User: An aspartate on a strand, with leucine, proline and tyrosine nearby, marks this site on the DUF5666 domain-containing protein from Pseudochrobactrum.

Target: MFSSTGFTQTAESDYQGPVVTSCKTIGTLAAEWDKTSEQWPEITLQAKVKAVHEANPIAVTELCPNQRLQVICLEYDNSALKAGDHVEVSGMLTNSFKGGVVIDPCSTRLQQD

Starting antibody Fv: VH: QVQLVQSGAEVKKPGASVKVSCKASGYIFTRYAINWMRQAPGQGLEWMGWIIASNGKTKYADKFQGRVTFTLDTSISTAYMELSRLRSDDTAVYYCARAGRIYSPGLAYWGQGTLVTVSS VL: DVVMTQSPLSLPVTLGQPASISCRSSQSLLNMFGNSALHWYLQKPGQSPQLLIYKASNRFSGVPDRFSGSGSGTDFTLKISRVEAEDVGVYYCMQSLQYPFTFGQGTKLEIK

Modelled complex:
């Protein structure tokens, strides 16, 4: 509990950063998280871009080209991306449709050197 | 904790403009859009539009097109709504809200509201 | 514009009894992922609206389980299994499938 002096409570025991996942494991993570019926997890993963689609104002980036499960990233701008790019992906995971998972909101960052 | 804190109440004369601020905290500001709504006294809610915090793109409801302008100052995580050529029927509480999602959003977090009164 | 119609507009309820609010849209609210873009809010007296239910049936964080949503497409229902004093206020449905986003007229729930 915070004291009246305004000291920040240490979050050592309660710290929960983004859940690190992968193209292979994201579907299992989505199914397990949904069972807790709490907040959807913030996740991060490294992925290859499968396809990009633009829709005003929604940009749709498909990820993980070698997986049966569709992995969809919804963001406001994917104009810097193309199929084959390697990206660091972060956002809020959902299991929003049959045969796929959705990261919404989603942010991508091109992987470099 | 996501928090949206709006500027204080305003009293304006017809024909003037008003600019309401909405300061965000507790999340990555540029990841989401800020939506604006209003509510006339004793009436229901009306969506005015949104602004995308990452790139400044806007969508305005047709009713407000030409009179409303949404802007940002991302350095202080703040969105602004300016409504011009005010009329007495613009008297309302104005709300900002952040969506929980980009697509088909529910509005998960709301500011406290800003009463704008337009009277002679 | 998608018209959202709520009924009833006024809902007096005895404490501890169930309540049910209907919302109907002038067109389907199913999005491309098969979810209904229909959300429920409560505006308590003197407060901002707060999200209760998103995508027709999903309870937002911190919302008591006495609140539930159902329906799809055009016909939606919000239910309160046992009304408590803190549930007083105006309930709104909202669609976020098509611009402009639109709200129902509101249902004022009050304790009789």
């Amino acid at each position: 509990m915070f004291s009246s002096t305004g000291f920040t409570q240490t979050a050592e025991s309660d710290y929960q950063g983004p859940v690190v996942t992968s193209c292979k494991t994201i579907g299992t993570l989505a199914a397990e998280w949904d069972k807790t019926s709490e907040q959807w997890p913030e996740i991060t993963l490294q992925a290859k871009v499968k396809a990009v689609h633009e829709a005003n104002p929604i940009a749709v980036t498909e990820l993980c080209p070698n997986q049966r499960l569709q992995v969809i990233c919804l963001e406001y701008d994917n104009s810097a991306l193309k199929a084959g790019d390697h990206v660091e992906v972060s956002g809020m995971l959902t299991n929003s449709f049959k045969g796929g998972v959705v990261i919404d909101p989603c942010s991508t960052r091109l992987q470099q050197d | 904790q996501v928090q949206l804190v709006q500027s204080g109440a305003e009293v304006k004369k017809p024909g003037a403009s008003v600019k309401v601020s909405c300061k965000a905290s507790g999340y990555i500001f540029t990841r989401y859009a800020i939506n604006w709504m209003r509510q006339a006294p004793g009436q229901g809610l009306e969506w005015m539009g949104w602004i995308i915090a990452s790139n400044g793109k806007t969508k305005y409801a047709d009713k407000f097109q030409g009179r409303v302008t949404f802007t940002l100052d991302t350095s202080i995580s703040t969105a602004y709504m300016e409504l011009s050529r005010l009329r007495s029927d613009d008297t309302a509480v104005y709300y900002c809200a952040r969506a929980g999602r980009i697509y088909s959003p529910g509005l998960a977090y709301w500011g406290q509201g800003t009463l704008v009164t337009v009277s002679s | 514009d998608v018209v959202m119609t709520q009924s009833p507009l006024s809902l007096p309820v005895t404490l501890g009894q169930p309540a049910s609010i209907s919302c109907r849209s002038s067109q389907s609210l199913l999005n491309m992922f098969g979810n209904s873009a229909l959300h429920w809010y409560l505006q308590k007296p003197g407060q901002s609206p707060q999200l209760l239910i998103y995508k027709a049936s999903n309870r937002f964080s911190g919302v008591p389980d006495r609140f539930s949503g159902s329906g799809s497409g055009t016909d939606f229902t919000l239910k309160i299994s046992r009304v408590e004093a803190e549930d007083v206020g105006v309930y709104y449905c909202m669609q976020s499938l098509q611009y402009p986003f639109t709200f129902g007229q509101g249902t004022k729930l009050e304790i009789k």

How do they meet?

Model: Every structure and outcome here comes from computer prediction, with no laboratory measurement behind it. With each chain numbered sequentially, heavy R101, I102 and Y103 in CDR-H3 all hydrogen-bond to that aspartate, target D104. Heavy I102 also rests against target I58, L74, E75, Y76 and P105, while heavy R31 forms a salt bridge with target E42. This Fv is the reference until a design outranks it.

User: What do heavy R31L and I102Y do?

Model: They are predicted to impair binding. No reliable pose emerges, so the new contacts are unknown. Leucine cannot keep the salt bridge to target E42, and tyrosine may be too bulky for the isoleucine's place.

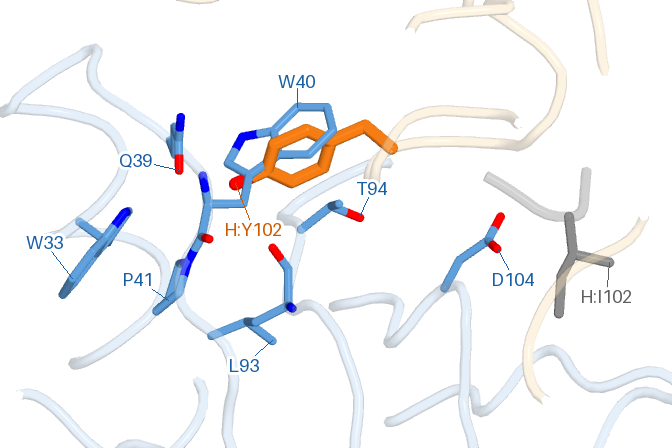
Heavy I102Y is overlaid on the reference pose, with the old side chain gray, the new one orange, and target residues including W40, T94 and D104 blue. Dashes in these pictures mark polar contacts in a single prediction; only those that persist from model to model count as bonds in the text.

User: And heavy R31E with Y103R?

Model: That gives a large predicted loss, and the antibody's placement becomes uncertain. Glutamate plausibly repels target E42, while arginine replaces a ring that lies against the hydrophobic target I58 and L74. Either mutation could dominate.

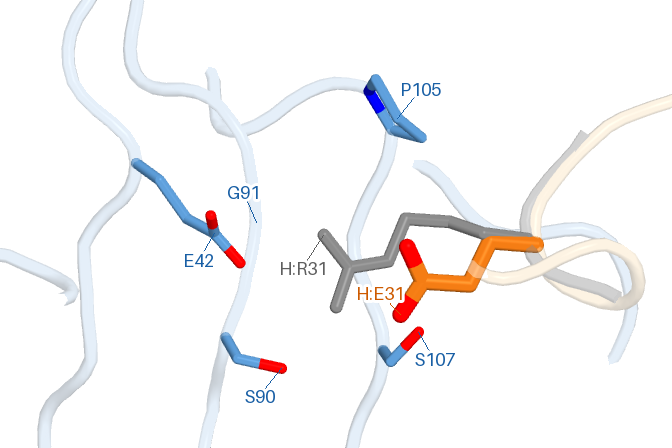
Heavy R31E is laid onto the reference pose beside target E42, P105 and S107.

User: How about heavy I34M and I102L?

Model: Predicted binding is about unchanged, so neither is kept. Leucine retains the isoleucine's contacts, and heavy position 34 has no stable partner on the target either way. As the pose shifts, light F101 meets target P57 and light F33 leaves target V102.

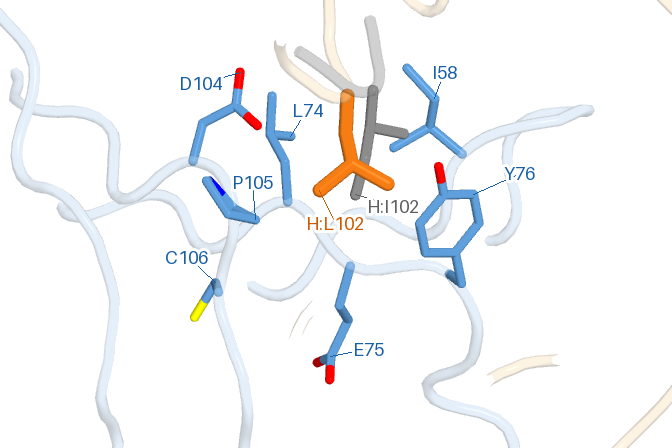
Heavy I102L is shown among target I58, L74, Y76 and P105.

User: What about heavy I52M with light Y54V?

Model: The modelled interaction holds roughly level, and the reference stays. Methionine, also hydrophobic, covers target Y76 as isoleucine does, and heavy W50 joins it there. Neither residue at light framework position 54 touches the target consistently.

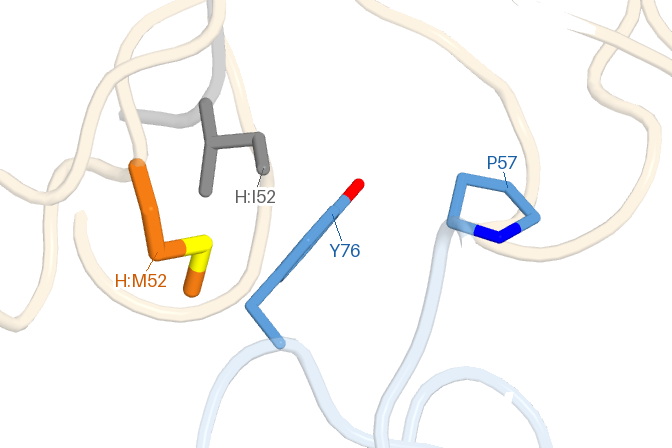
Heavy I52M appears with target P57 and Y76.

User: What follows from heavy R101I and light F33I?

Model: This design is predicted to bind more weakly. Heavy I101 settles against target L74, E75, Y76 and D104 in a shifted pose, but lacks arginine's hydrogen bond to the D104 backbone. Light I33 keeps target F97 and V102 while losing L74 and S96. New contacts elsewhere apparently fail to compensate.

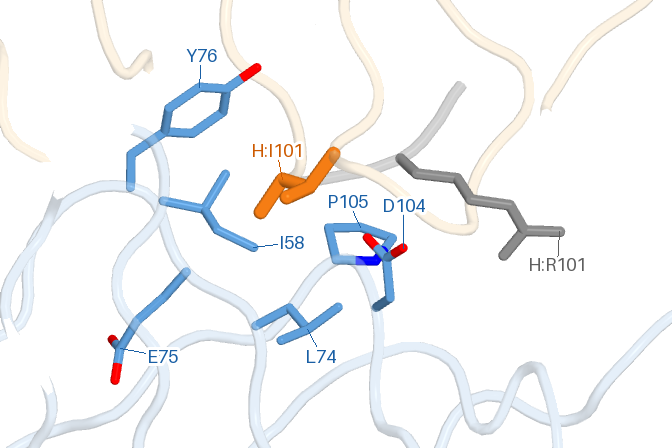
Heavy R101I is shown near target L74, Y76 and D104, with the old binder overlaid on the new pose.

User: And heavy Y32W with R101K?

Model: There is little predicted change, and neither carries forward. Tryptophan lies on target P105 as tyrosine does. Lysine still touches target D104, though without the hydrogen bond or the contact with target T94, suggesting that a long, positive side chain may suffice here.

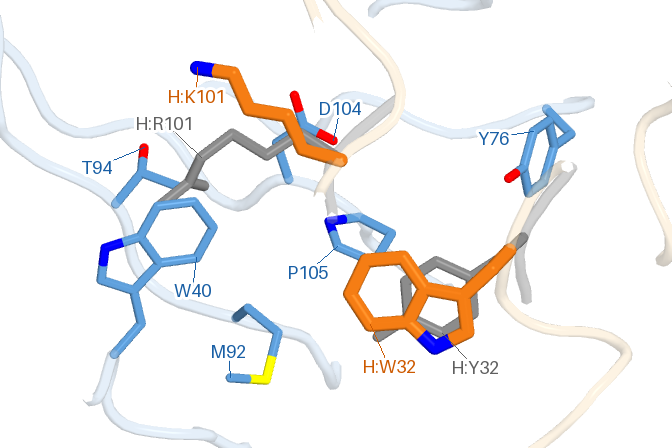
Heavy R101K and Y32W appear with target T94, D104 and P105.

User: What if heavy R101I comes with I102F?

Model: The pair is expected to hurt binding. Without a dependable pose, the cause is an inference: arginine's charge and hydrogen bonding disappear, and a rigid ring may crowd the patch around target L74.

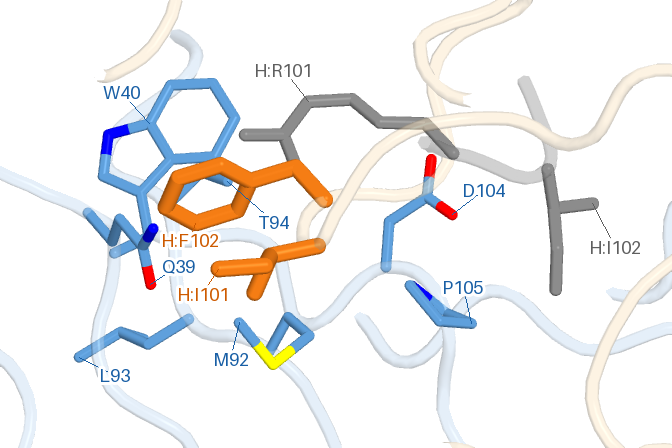
Heavy I102F and R101I are superimposed on the reference pose near target W40, T94 and D104.

User: How do heavy R31S and light K55N fare?

Model: The modelled interaction gets weaker. Serine loses the salt bridge to target E42 and only grazes target P105. The pose moves, and light F33 parts from target F97 and V102. Light position 55 makes no lasting contact before or after, so the missing arginine is the likelier cause.

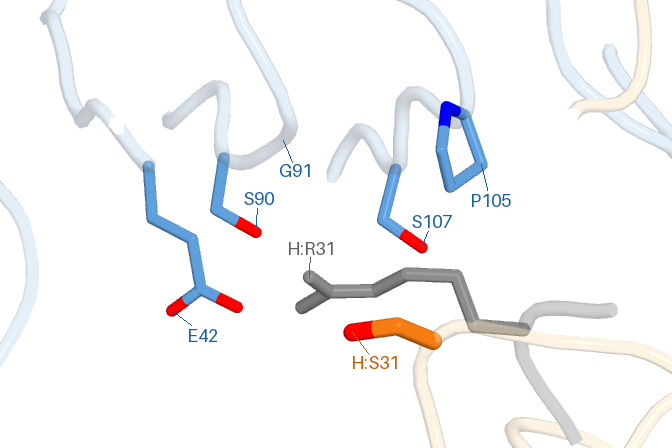
Heavy R31S is drawn with target E42, P105 and S107.

User: And heavy I52S with light N35T?

Model: They bring a predicted loss, with no trustworthy pose to inspect. Small, polar serine probably covers target Y76 poorly, and threonine may miss the hydrogen bond that light N35 makes to the backbone of target S96.

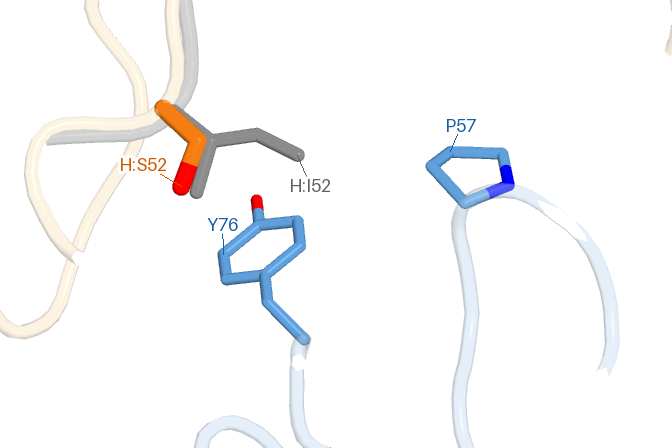
Heavy I52S is placed on the reference pose beside target P57 and Y76.

User: What do light M32S and Y54L do?

Model: They are predicted to improve binding, and this design becomes the reference. Light L54 touches target E38, where tyrosine has no steady contact, while serine gives up only a glancing touch on target V60. Heavy R101 gains a salt bridge to target E38, and hydrogen bonds form from heavy R31 to target S107 and from light N58 to target N95. The benefit may therefore be partly indirect.

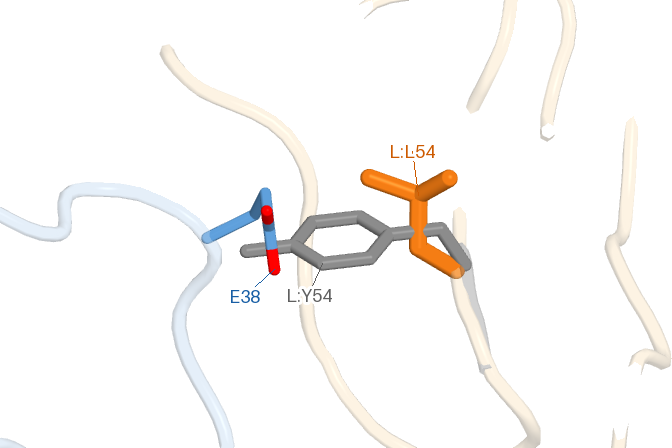
Light Y54L is shown with target E38, the old binder laid onto the new pose.

User: From there, what about heavy R31D and light N35P?

Model: The design is predicted to bind far more weakly, and its pose is unresolved. Short, acidic aspartate probably forfeits arginine's contacts with target P105 and S107 and repels target E42. Light N35 only brushes target N95, but proline could distort CDR-L1.

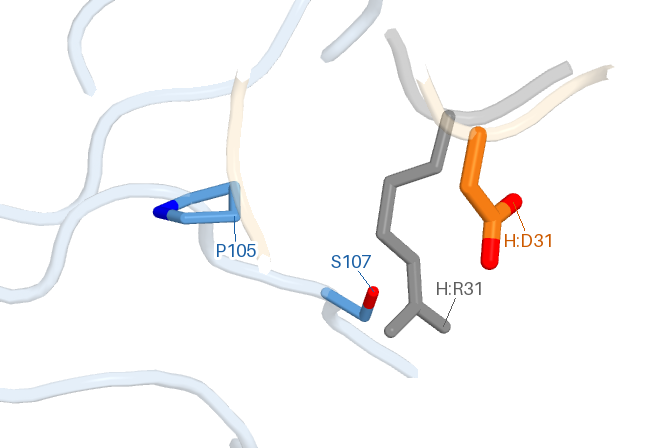
Heavy R31D is overlaid on the reference pose near target P105 and S107.

User: And heavy I102L with light S32M?

Model: The modelled interaction gets stronger, making this the reference. Leucine keeps the isoleucine's partners and adds target P105, while the restored methionine rests on target V60. In the shifted pose, heavy N55 hydrogen-bonds to target D77, although heavy R101 loses its salt bridge. Closer hydrophobic fit may explain the gain, but heavy I102L also appears in an earlier neutral design, so it cannot take sole credit.

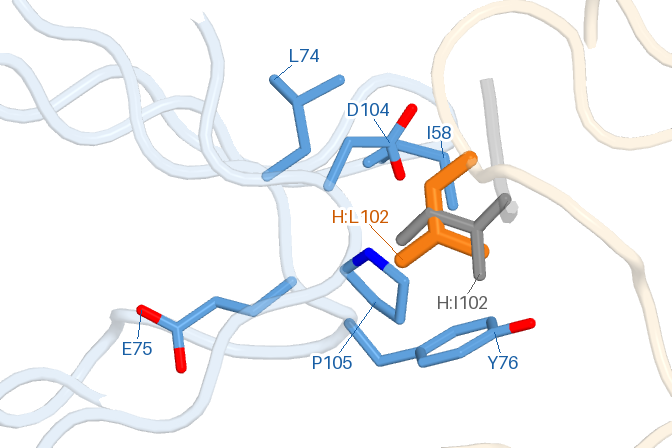
Heavy I102L appears among target I58, L74, Y76 and P105.

User: What happens with heavy R101Q and L102I?

Model: Together they are predicted to impair binding. Glutamine stays against target D104 without arginine's hydrogen bond to its backbone, and isoleucine loses target P105. The pose shifts too, breaking the bond between heavy N55 and target D77. Any of these could contribute.

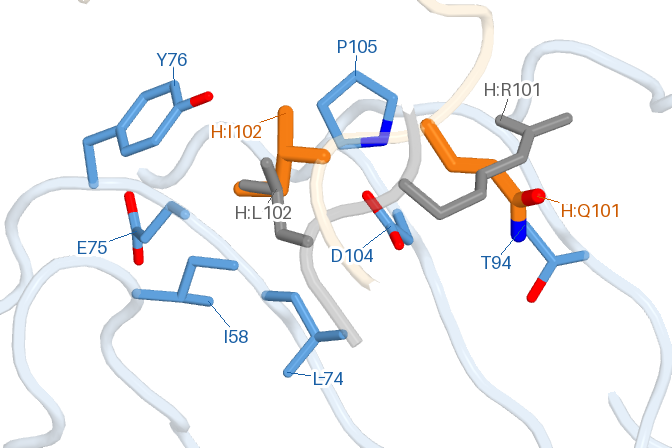
Heavy L102I and R101Q are drawn with target L74, Y76, D104 and P105.

User: And heavy Y103E with light Y99L?

Model: This is a predicted gain, and both mutations are kept. Glutamate loses tyrosine's contact with target L74 but preserves the backbone hydrogen bond to target D104. Light L99 still lies against target P57, without tyrosine's hydrogen bond, and heavy W50 now joins it. Better packing around that proline may help, though the contacts do not fully explain the result.

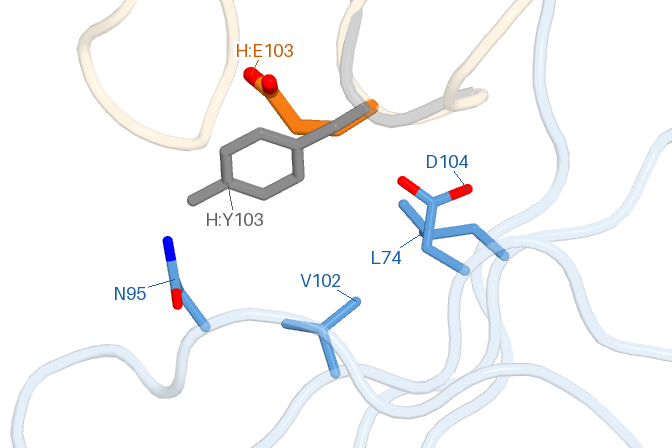
Heavy Y103E is shown with target L74, N95, V102 and D104.

User: Which design ranks highest overall?

Model: The one carrying heavy I102L and Y103E with light Y54L and Y99L. It is predicted to bind far more tightly than the start, through a confidently modelled interface.

Its sequence: VH: QVQLVQSGAEVKKPGASVKVSCKASGYIFTRYAINWMRQAPGQGLEWMGWIIASNGKTKYADKFQGRVTFTLDTSISTAYMELSRLRSDDTAVYYCARAGRLESPGLAYWGQGTLVTVSS VL: DVVMTQSPLSLPVTLGQPASISCRSSQSLLNMFGNSALHWYLQKPGQSPQLLILKASNRFSGVPDRFSGSGSGTDFTLKISRVEAEDVGVYYCMQSLQLPFTFGQGTKLEIK

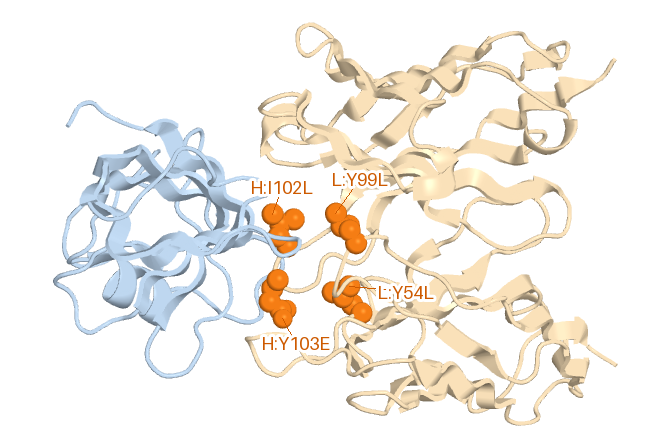
The whole complex shows the target in pale blue and the antibody in pale orange, with side chains that differ from the start as orange spheres.

User: So what does this target want from a binder?

Model: The predictions favor a CDR-H3 backbone that hydrogen-bonds to target D104, with an aliphatic residue such as leucine at heavy 102 against target I58, L74 and Y76. They favor arginine or lysine at heavy 101 and arginine at heavy 31, facing target E42. Heavy 103 accepts glutamate, keeping its backbone bond. Around this core, hydrophobic side chains suit heavy 52 on target Y76, light 99 on target P57 and light 32 on target V60, with an aromatic at heavy 32 on target P105.

They disfavor replacing heavy R31, especially with an acid, and placing rings at heavy 102 or uncharged residues at heavy 101. Serine at heavy 52, arginine at heavy 103 and replacements of light F33 or N35 also accompany predicted losses. Because the mutations all come in pairs, each positional preference remains an inference.